Engineer: The target is an HTH arsR-type domain-containing protein from Thermodesulfobacteriota.

Target sequence: MNTQYLQTLPDDWEAVARVFSALGDATRQKILLLFEPGESISLKSLTELLPLSRTAVTHHVTTLVRAGLLQPSKRGREVYYSLDLELAIEALDKVRTYAAEMLAASGEQMP

Starting minibinder: MTEPMRYFRDALLERAFGNPHKILAIVQRVAANAEDESLKRALEEIADVLSGLIAIFEEEEARQ

The two are predicted to dock like this:
Amino acid sequence: MNTQYLQTLPDDWEAVARVFSALGDATRQKILLLFEPGESISLKSLTELLPLSRTAVTHHVTTLVRAGLLQPSKRGREVYYSLDLELAIEALDKVRTYAAEMLAASGEQMP
Amino acid sequence: MTEPMRYFRDALLERAFGNPHKILAIVQRVAANAEDESLKRALEEIADVLSGLIAIFEEEEARQ
Repeated sequence: MNTQYLQTLPDDWEAVARVFSALGDATRQKILLLFEPGESISLKSLTELLPLSRTAVTHHVTTLVRAGLLQPSKRGREVYYSLDLELAIEALDKVRTYAAEMLAASGEQMP
Repeated sequence: MTEPMRYFRDALLERAFGNPHKILAIVQRVAANAEDESLKRALEEIADVLSGLIAIFEEEEARQ
């Protein structure tokens, strides 16, 4: 895959792309599905719940934290994570707004 | 059964007027018509991600 197009995107679209890239992995989607609103889950619990090595779980969780989808919190010796979808909602809204603007400019209607 | 991603799913449905397939179709259409190759490729990737998310949301709903 040629990644040059990512380097030419405006900065705000880079953030959108990062959020969707983090969401675009089946394993990361399954991790996010484990969280109920307001719930915190430890790294230990995530490792026990998933059919993955601790190293693989840590890698996926780190990617989700970097994208702003999980918020880490240290409680004693353990790290807990909670779901934070504010950036994902903003990214989706930006995509929806952009698509609506492009359809309006072309004279087409929303389906 | 736990529904851990209901917050995000509910936000998506609100933004899509209750039908996320409509958002997906619009993004795919805009991507198909985009002249800027960088933007076109970004929109295509976003459409693929949206398609996967919708599939997971619908699979989870069917289990309930």

Analyst: All structures and binding effects discussed here are computed, not measured.

Engineer: What does L39F do? The leucine, in the binder's third helix, rests against target Y98.

Analyst: This variant is expected to be a far weaker binder than the start, which remains the incumbent. It has no reliable placement on the target, so I can only infer that the ring is too bulky there.

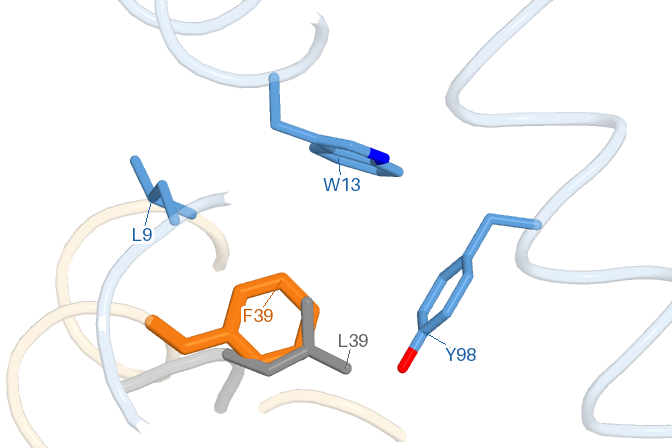
Binder L39F near target L9, W13 and Y98, with the old side chain gray, the new one orange and target residues blue. The close-ups each come from a single predicted structure, whose polar contacts are dashed; some don't hold up in repeat predictions, and the text doesn't count them.

Engineer: Farther along that helix, L53 meets target L23 and Q29. How does L53N fare?

Analyst: A much weaker binder is expected, and its position on the target is uncertain. Asparagine probably gives up the nonpolar contact with L23 while bringing an amide that is costly to bury.

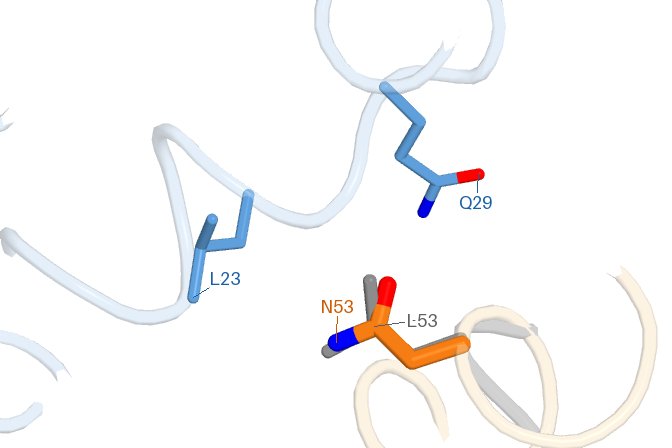
L53N laid onto the earlier design's pose, with target L23 and Q29.

Engineer: What about V49W? That third-helix valine lies against target F20, L23 and G24.

Analyst: It is expected to be a far weaker binder too. No dependable bound structure emerges, but the target helix probably runs too close to leave room for tryptophan.

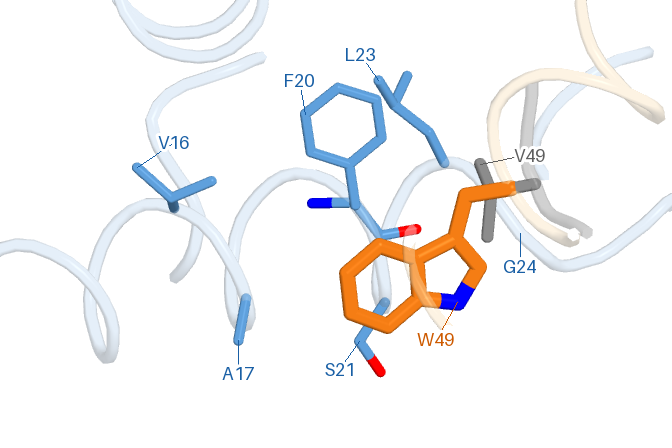
V49W laid onto the earlier design's pose, near target F20, L23 and G24.

Engineer: In the binder's second helix, I23 contacts target R96. What happens with I23F?

Analyst: This variant is expected to be a far stronger binder and becomes the incumbent. F23 still meets R96, and an aromatic face may suit arginine's flat, charged end better. Contacts also change elsewhere: binder E45 gains a hydrogen bond to target S21, while binder Y7 and F8 leave target L85. The benefit may therefore not be purely local.

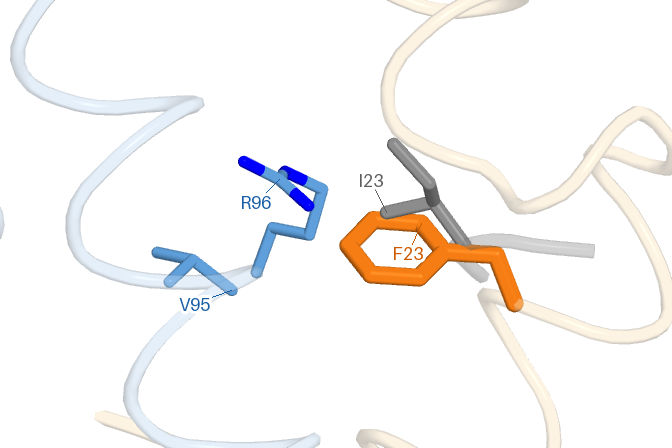
I23F beside target V95 and R96.

Engineer: Binder D36 sits in a loop with no consistent target contact. What comes of D36N?

Analyst: Predicted binding is about the same, so the incumbent stays. N36 grazes target T8 and some first-helix contacts rearrange, but the charge at this edge seems to matter little.

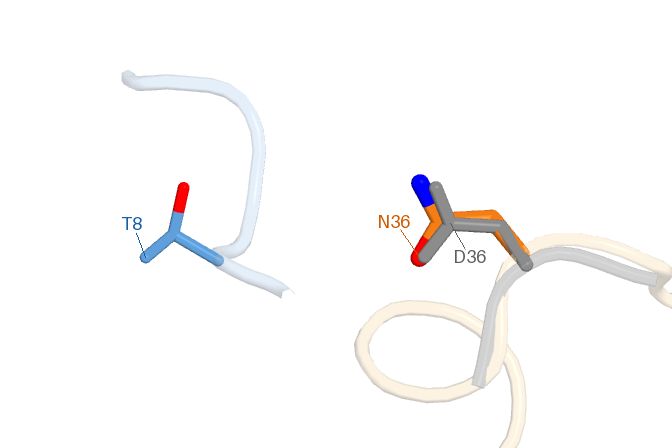
D36N beside target T8.

Engineer: And A11W, where the first-helix alanine just brushes target I89 and L92?

Analyst: That is expected to be a weaker binder. Tryptophan makes fuller contact with target I89, L92 and D93, but binder R15 loses its packing against target R96, and binder E45 its hydrogen bond to target S21. The large ring may gain its contacts at the expense of better ones.

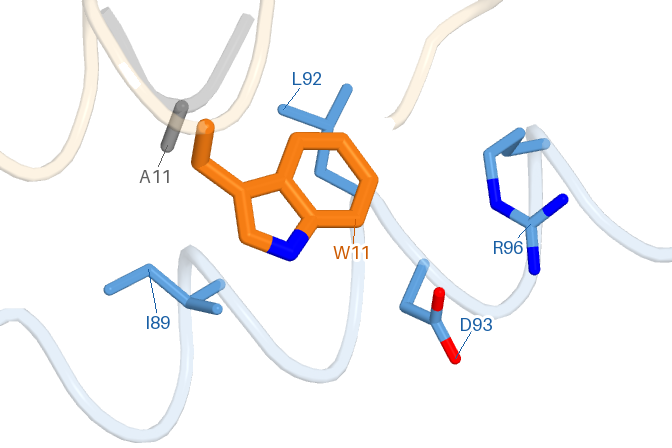
A11W among target I89, L92, D93 and R96.

Engineer: Late in the third helix, I56 only skims target Q29. What does I56F give?

Analyst: The expectation is a stronger binder, and the replacement joins I23F in the incumbent. F56 lies against both Q29 and L33 of the target, so the longer side chain probably reaches surface that isoleucine leaves uncovered. Binder M1 also takes over from T2 against target L33.

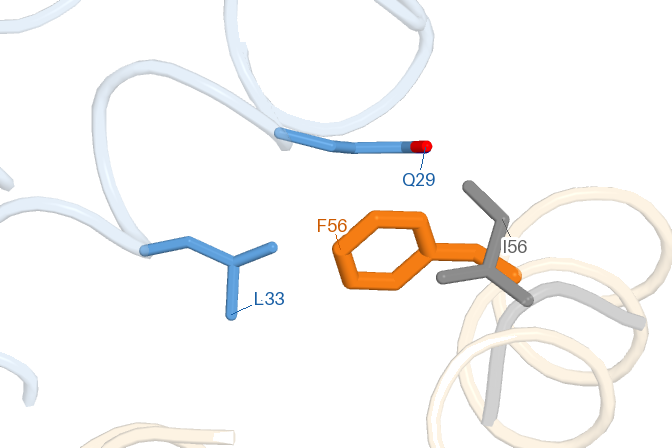
I56F beside target Q29 and L33.

Engineer: With M1 at the binder's tip now touching target L33, how does M1V compare?

Analyst: It is expected to be a weaker binder, so methionine stays. Valine keeps the L33 contact and binder T2 regains its own, so the contacts don't explain the decline.

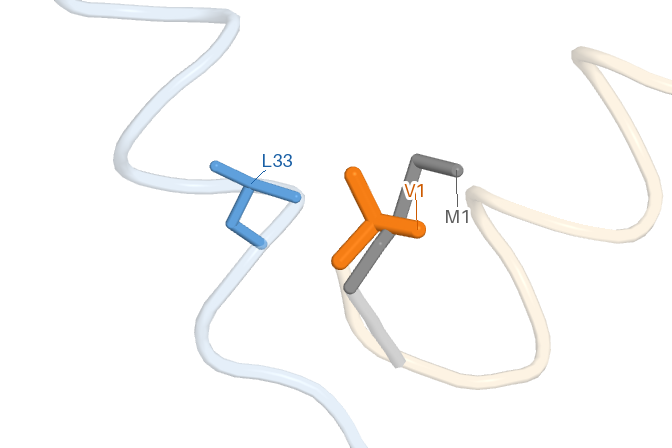
M1V beside target L33.

Engineer: P4, early in the first helix, meets target E36, P37 and L83. What about P4K?

Analyst: A weaker binder is expected here as well. Lysine keeps P37 and L83 but loses E36, forming no salt bridge despite the opposite charges. A long, flexible side chain may fit this spot less well than a compact one.

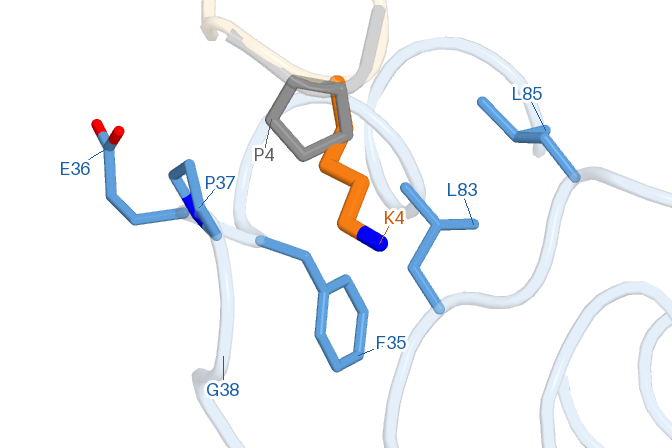
P4K near target F35, E36, P37 and L83.

Engineer: In the third helix, L43 sits against target W13 and Y98. What follows from L43K?

Analyst: The variant is expected to be a much weaker binder. Lysine finds no lasting target contact, the binder shifts, and its L39 comes away from target L9 and Y98. A charge is probably poorly tolerated in this aromatic patch.

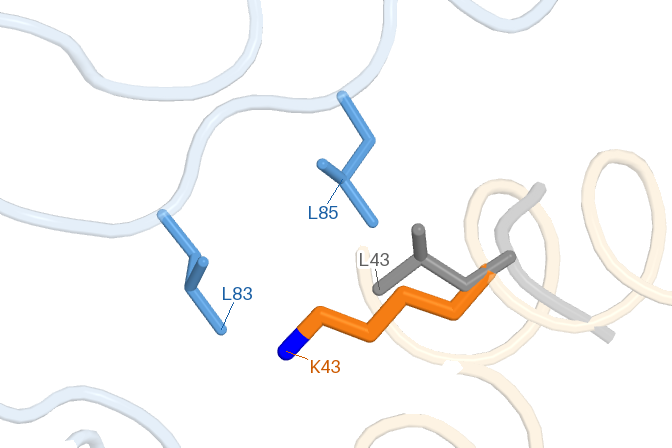
L43K with the old binder laid onto the new pose, showing target L83 and L85.

Engineer: First-helix R15 touches target L92 and R96, with a salt bridge to D93 and a backbone hydrogen bond to R96. How does R15D do?

Analyst: It is expected to be a far weaker binder than the incumbent. Of those interactions, only a faint contact with R96 survives. Aspartate is short and carries the same charge as target D93, which likely turns an attraction into a repulsion.

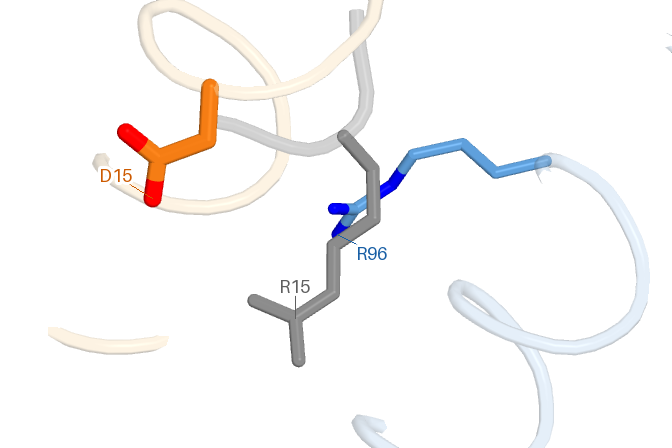
R15D with the old binder laid onto the new pose, showing target R96.

Engineer: Back at binder V49, against target F20, L23 and G24, what does V49G do?

Analyst: This one is expected to be a stronger binder, and the incumbent now carries it with I23F and I56F. Glycine hardly reaches F20 and G24, but binder A42 gains contact with target W13, and binder F23 with target V95. Although glycine usually destabilizes helices, removing the side chain may let this helix settle closer. That would also fit the result with tryptophan.

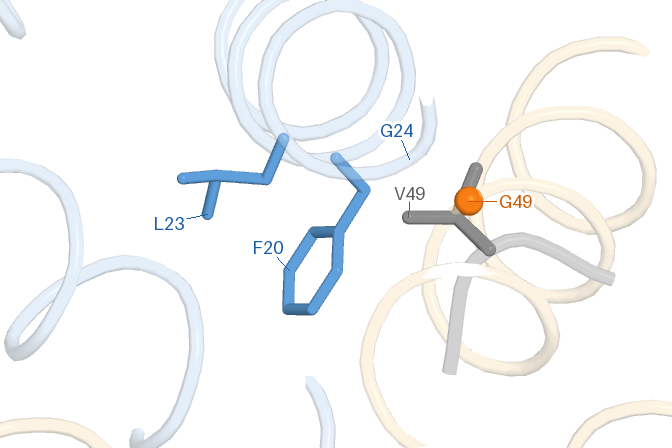
V49G beside target F20, L23 and G24.

Engineer: In this incumbent, binder P4 touches target P37 and L83. What about P4N?

Analyst: An equally strong binder is expected, roughly, and proline stays. Asparagine keeps both contacts and adds a hydrogen bond to the backbone of target F35. That bond, which lysine lacks, may offset the loss of proline's rigidity.

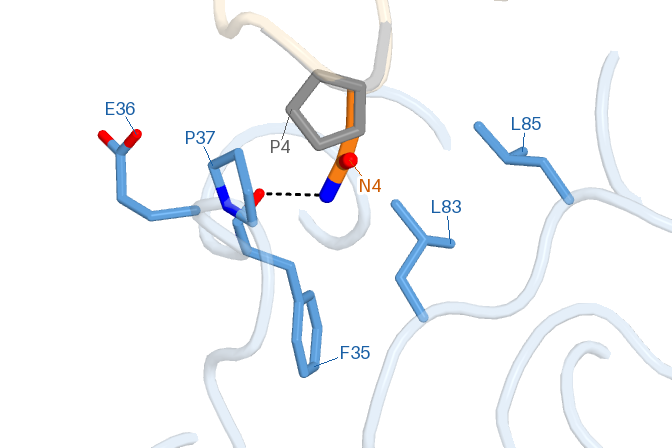
P4N near target F35, P37 and L83.

Engineer: T2, in the binder's opening loop, contacts target L33. How does T2S compare?

Analyst: Expected binding is essentially unchanged, and the replacement is not kept. Serine still reaches L33, which suggests that threonine's extra methyl group adds little.

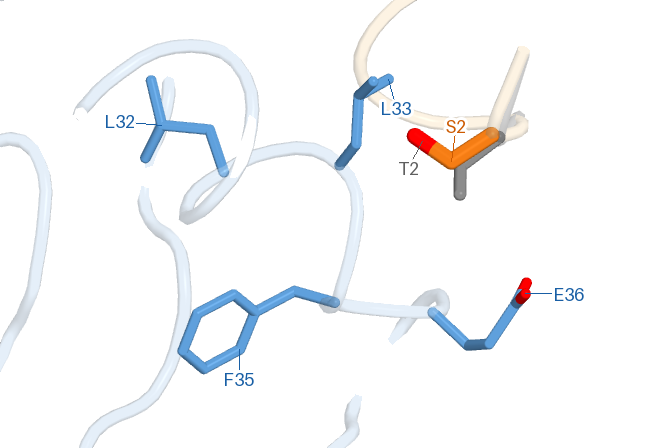
T2S near target L32, L33, F35 and E36.

Engineer: Third-helix I46 nestles among target W13, V16, A17, F20 and V95. What happens with I46T?

Analyst: The variant is expected to be a comparable binder, so the incumbent holds. Threonine retains only F20 from that group. The contacts don't explain why losing so much packing costs so little.

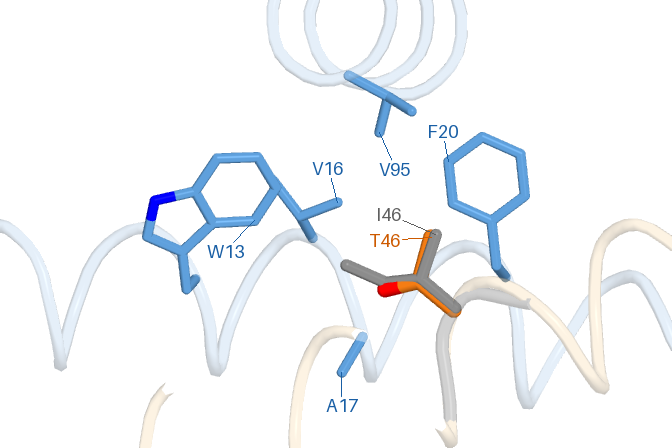
I46T among target W13, V16, A17, F20 and V95.

Engineer: Next door, binder E45 rests against target A17. And E45K?

Analyst: Neither a stronger nor a weaker binder is expected, and glutamate stays. Lysine also meets A17, so the contact probably depends on the side chain's carbon stem more than its charge.

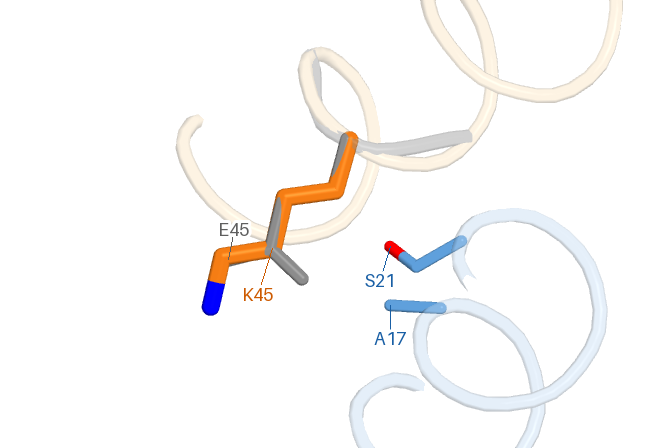
E45K beside target A17 and S21.

Engineer: At the start of the first helix, E3 touches target P37. What does E3I give?

Analyst: Predicted binding stays level, and the incumbent is unchanged. Isoleucine meets the same proline, apparently at a spot too exposed to reward a nonpolar side chain.

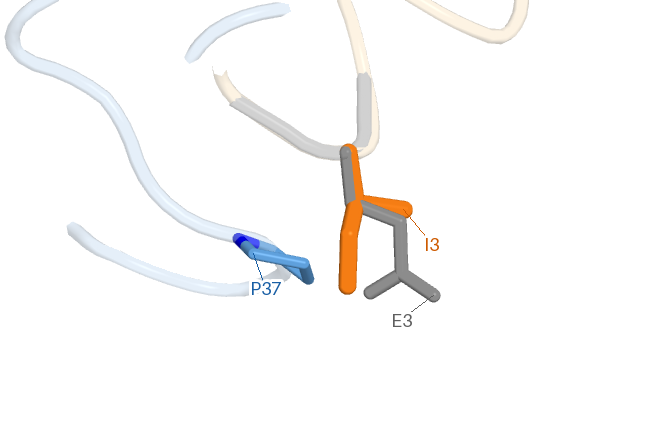
E3I beside target P37.

Engineer: How about A11N, at the binder alanine that lightly touches target I89 and L92?

Analyst: It is expected to be about as strong a binder as the incumbent, which keeps alanine. Asparagine settles against I89. Taken with A11W, this suggests room for a modest side chain but a penalty for a very large one.

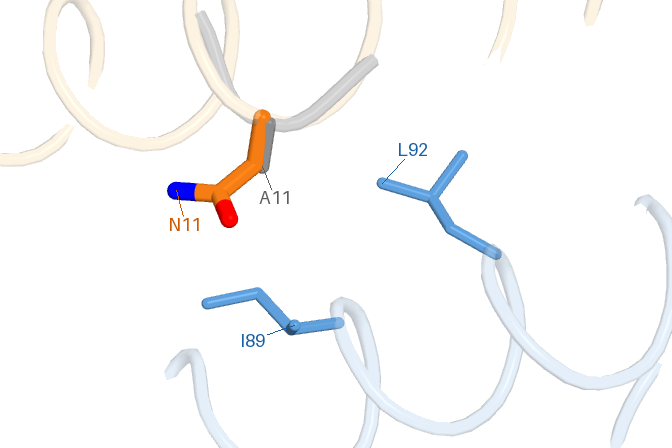
A11N beside target I89 and L92.

Engineer: Which design comes out best overall?

Analyst: The one carrying I23F, V49G and I56F. It is expected to be a far stronger binder than the start, and its interface is predicted with confidence.

Final sequence: MTEPMRYFRDALLERAFGNPHKFLAIVQRVAANAEDESLKRALEEIADGLSGLIAFFEEEEARQ

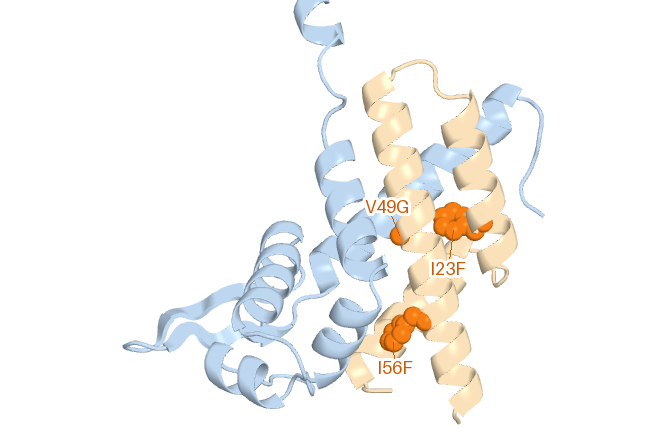
The whole final complex, with the target pale blue, the binder pale orange and the side chains that differ from the start as orange spheres.

Engineer: So what does this target want from a binder?

Analyst: The predictions favor a largely nonpolar face spread over three helices. They prefer phenylalanine at binder position 23, against target V95 and R96, and at 56, against target Q29 and L33. Leucine suits binder positions 39 and 43, by target Y98, and 53, by target L23. Position 49 does best with glycine among the residues tried, and 15 with an arginine that pairs with target D93.

They disfavor large rings at binder positions 11, 39 and 49, lysine at 4 or 43, aspartate at 15, asparagine at 53 and valine at 1. Positions 2, 3, 36, 45 and even the well-packed 46 tolerate the replacements tried. Matching size and charge to each patch appears to matter more for predicted binding than simply adding contacts.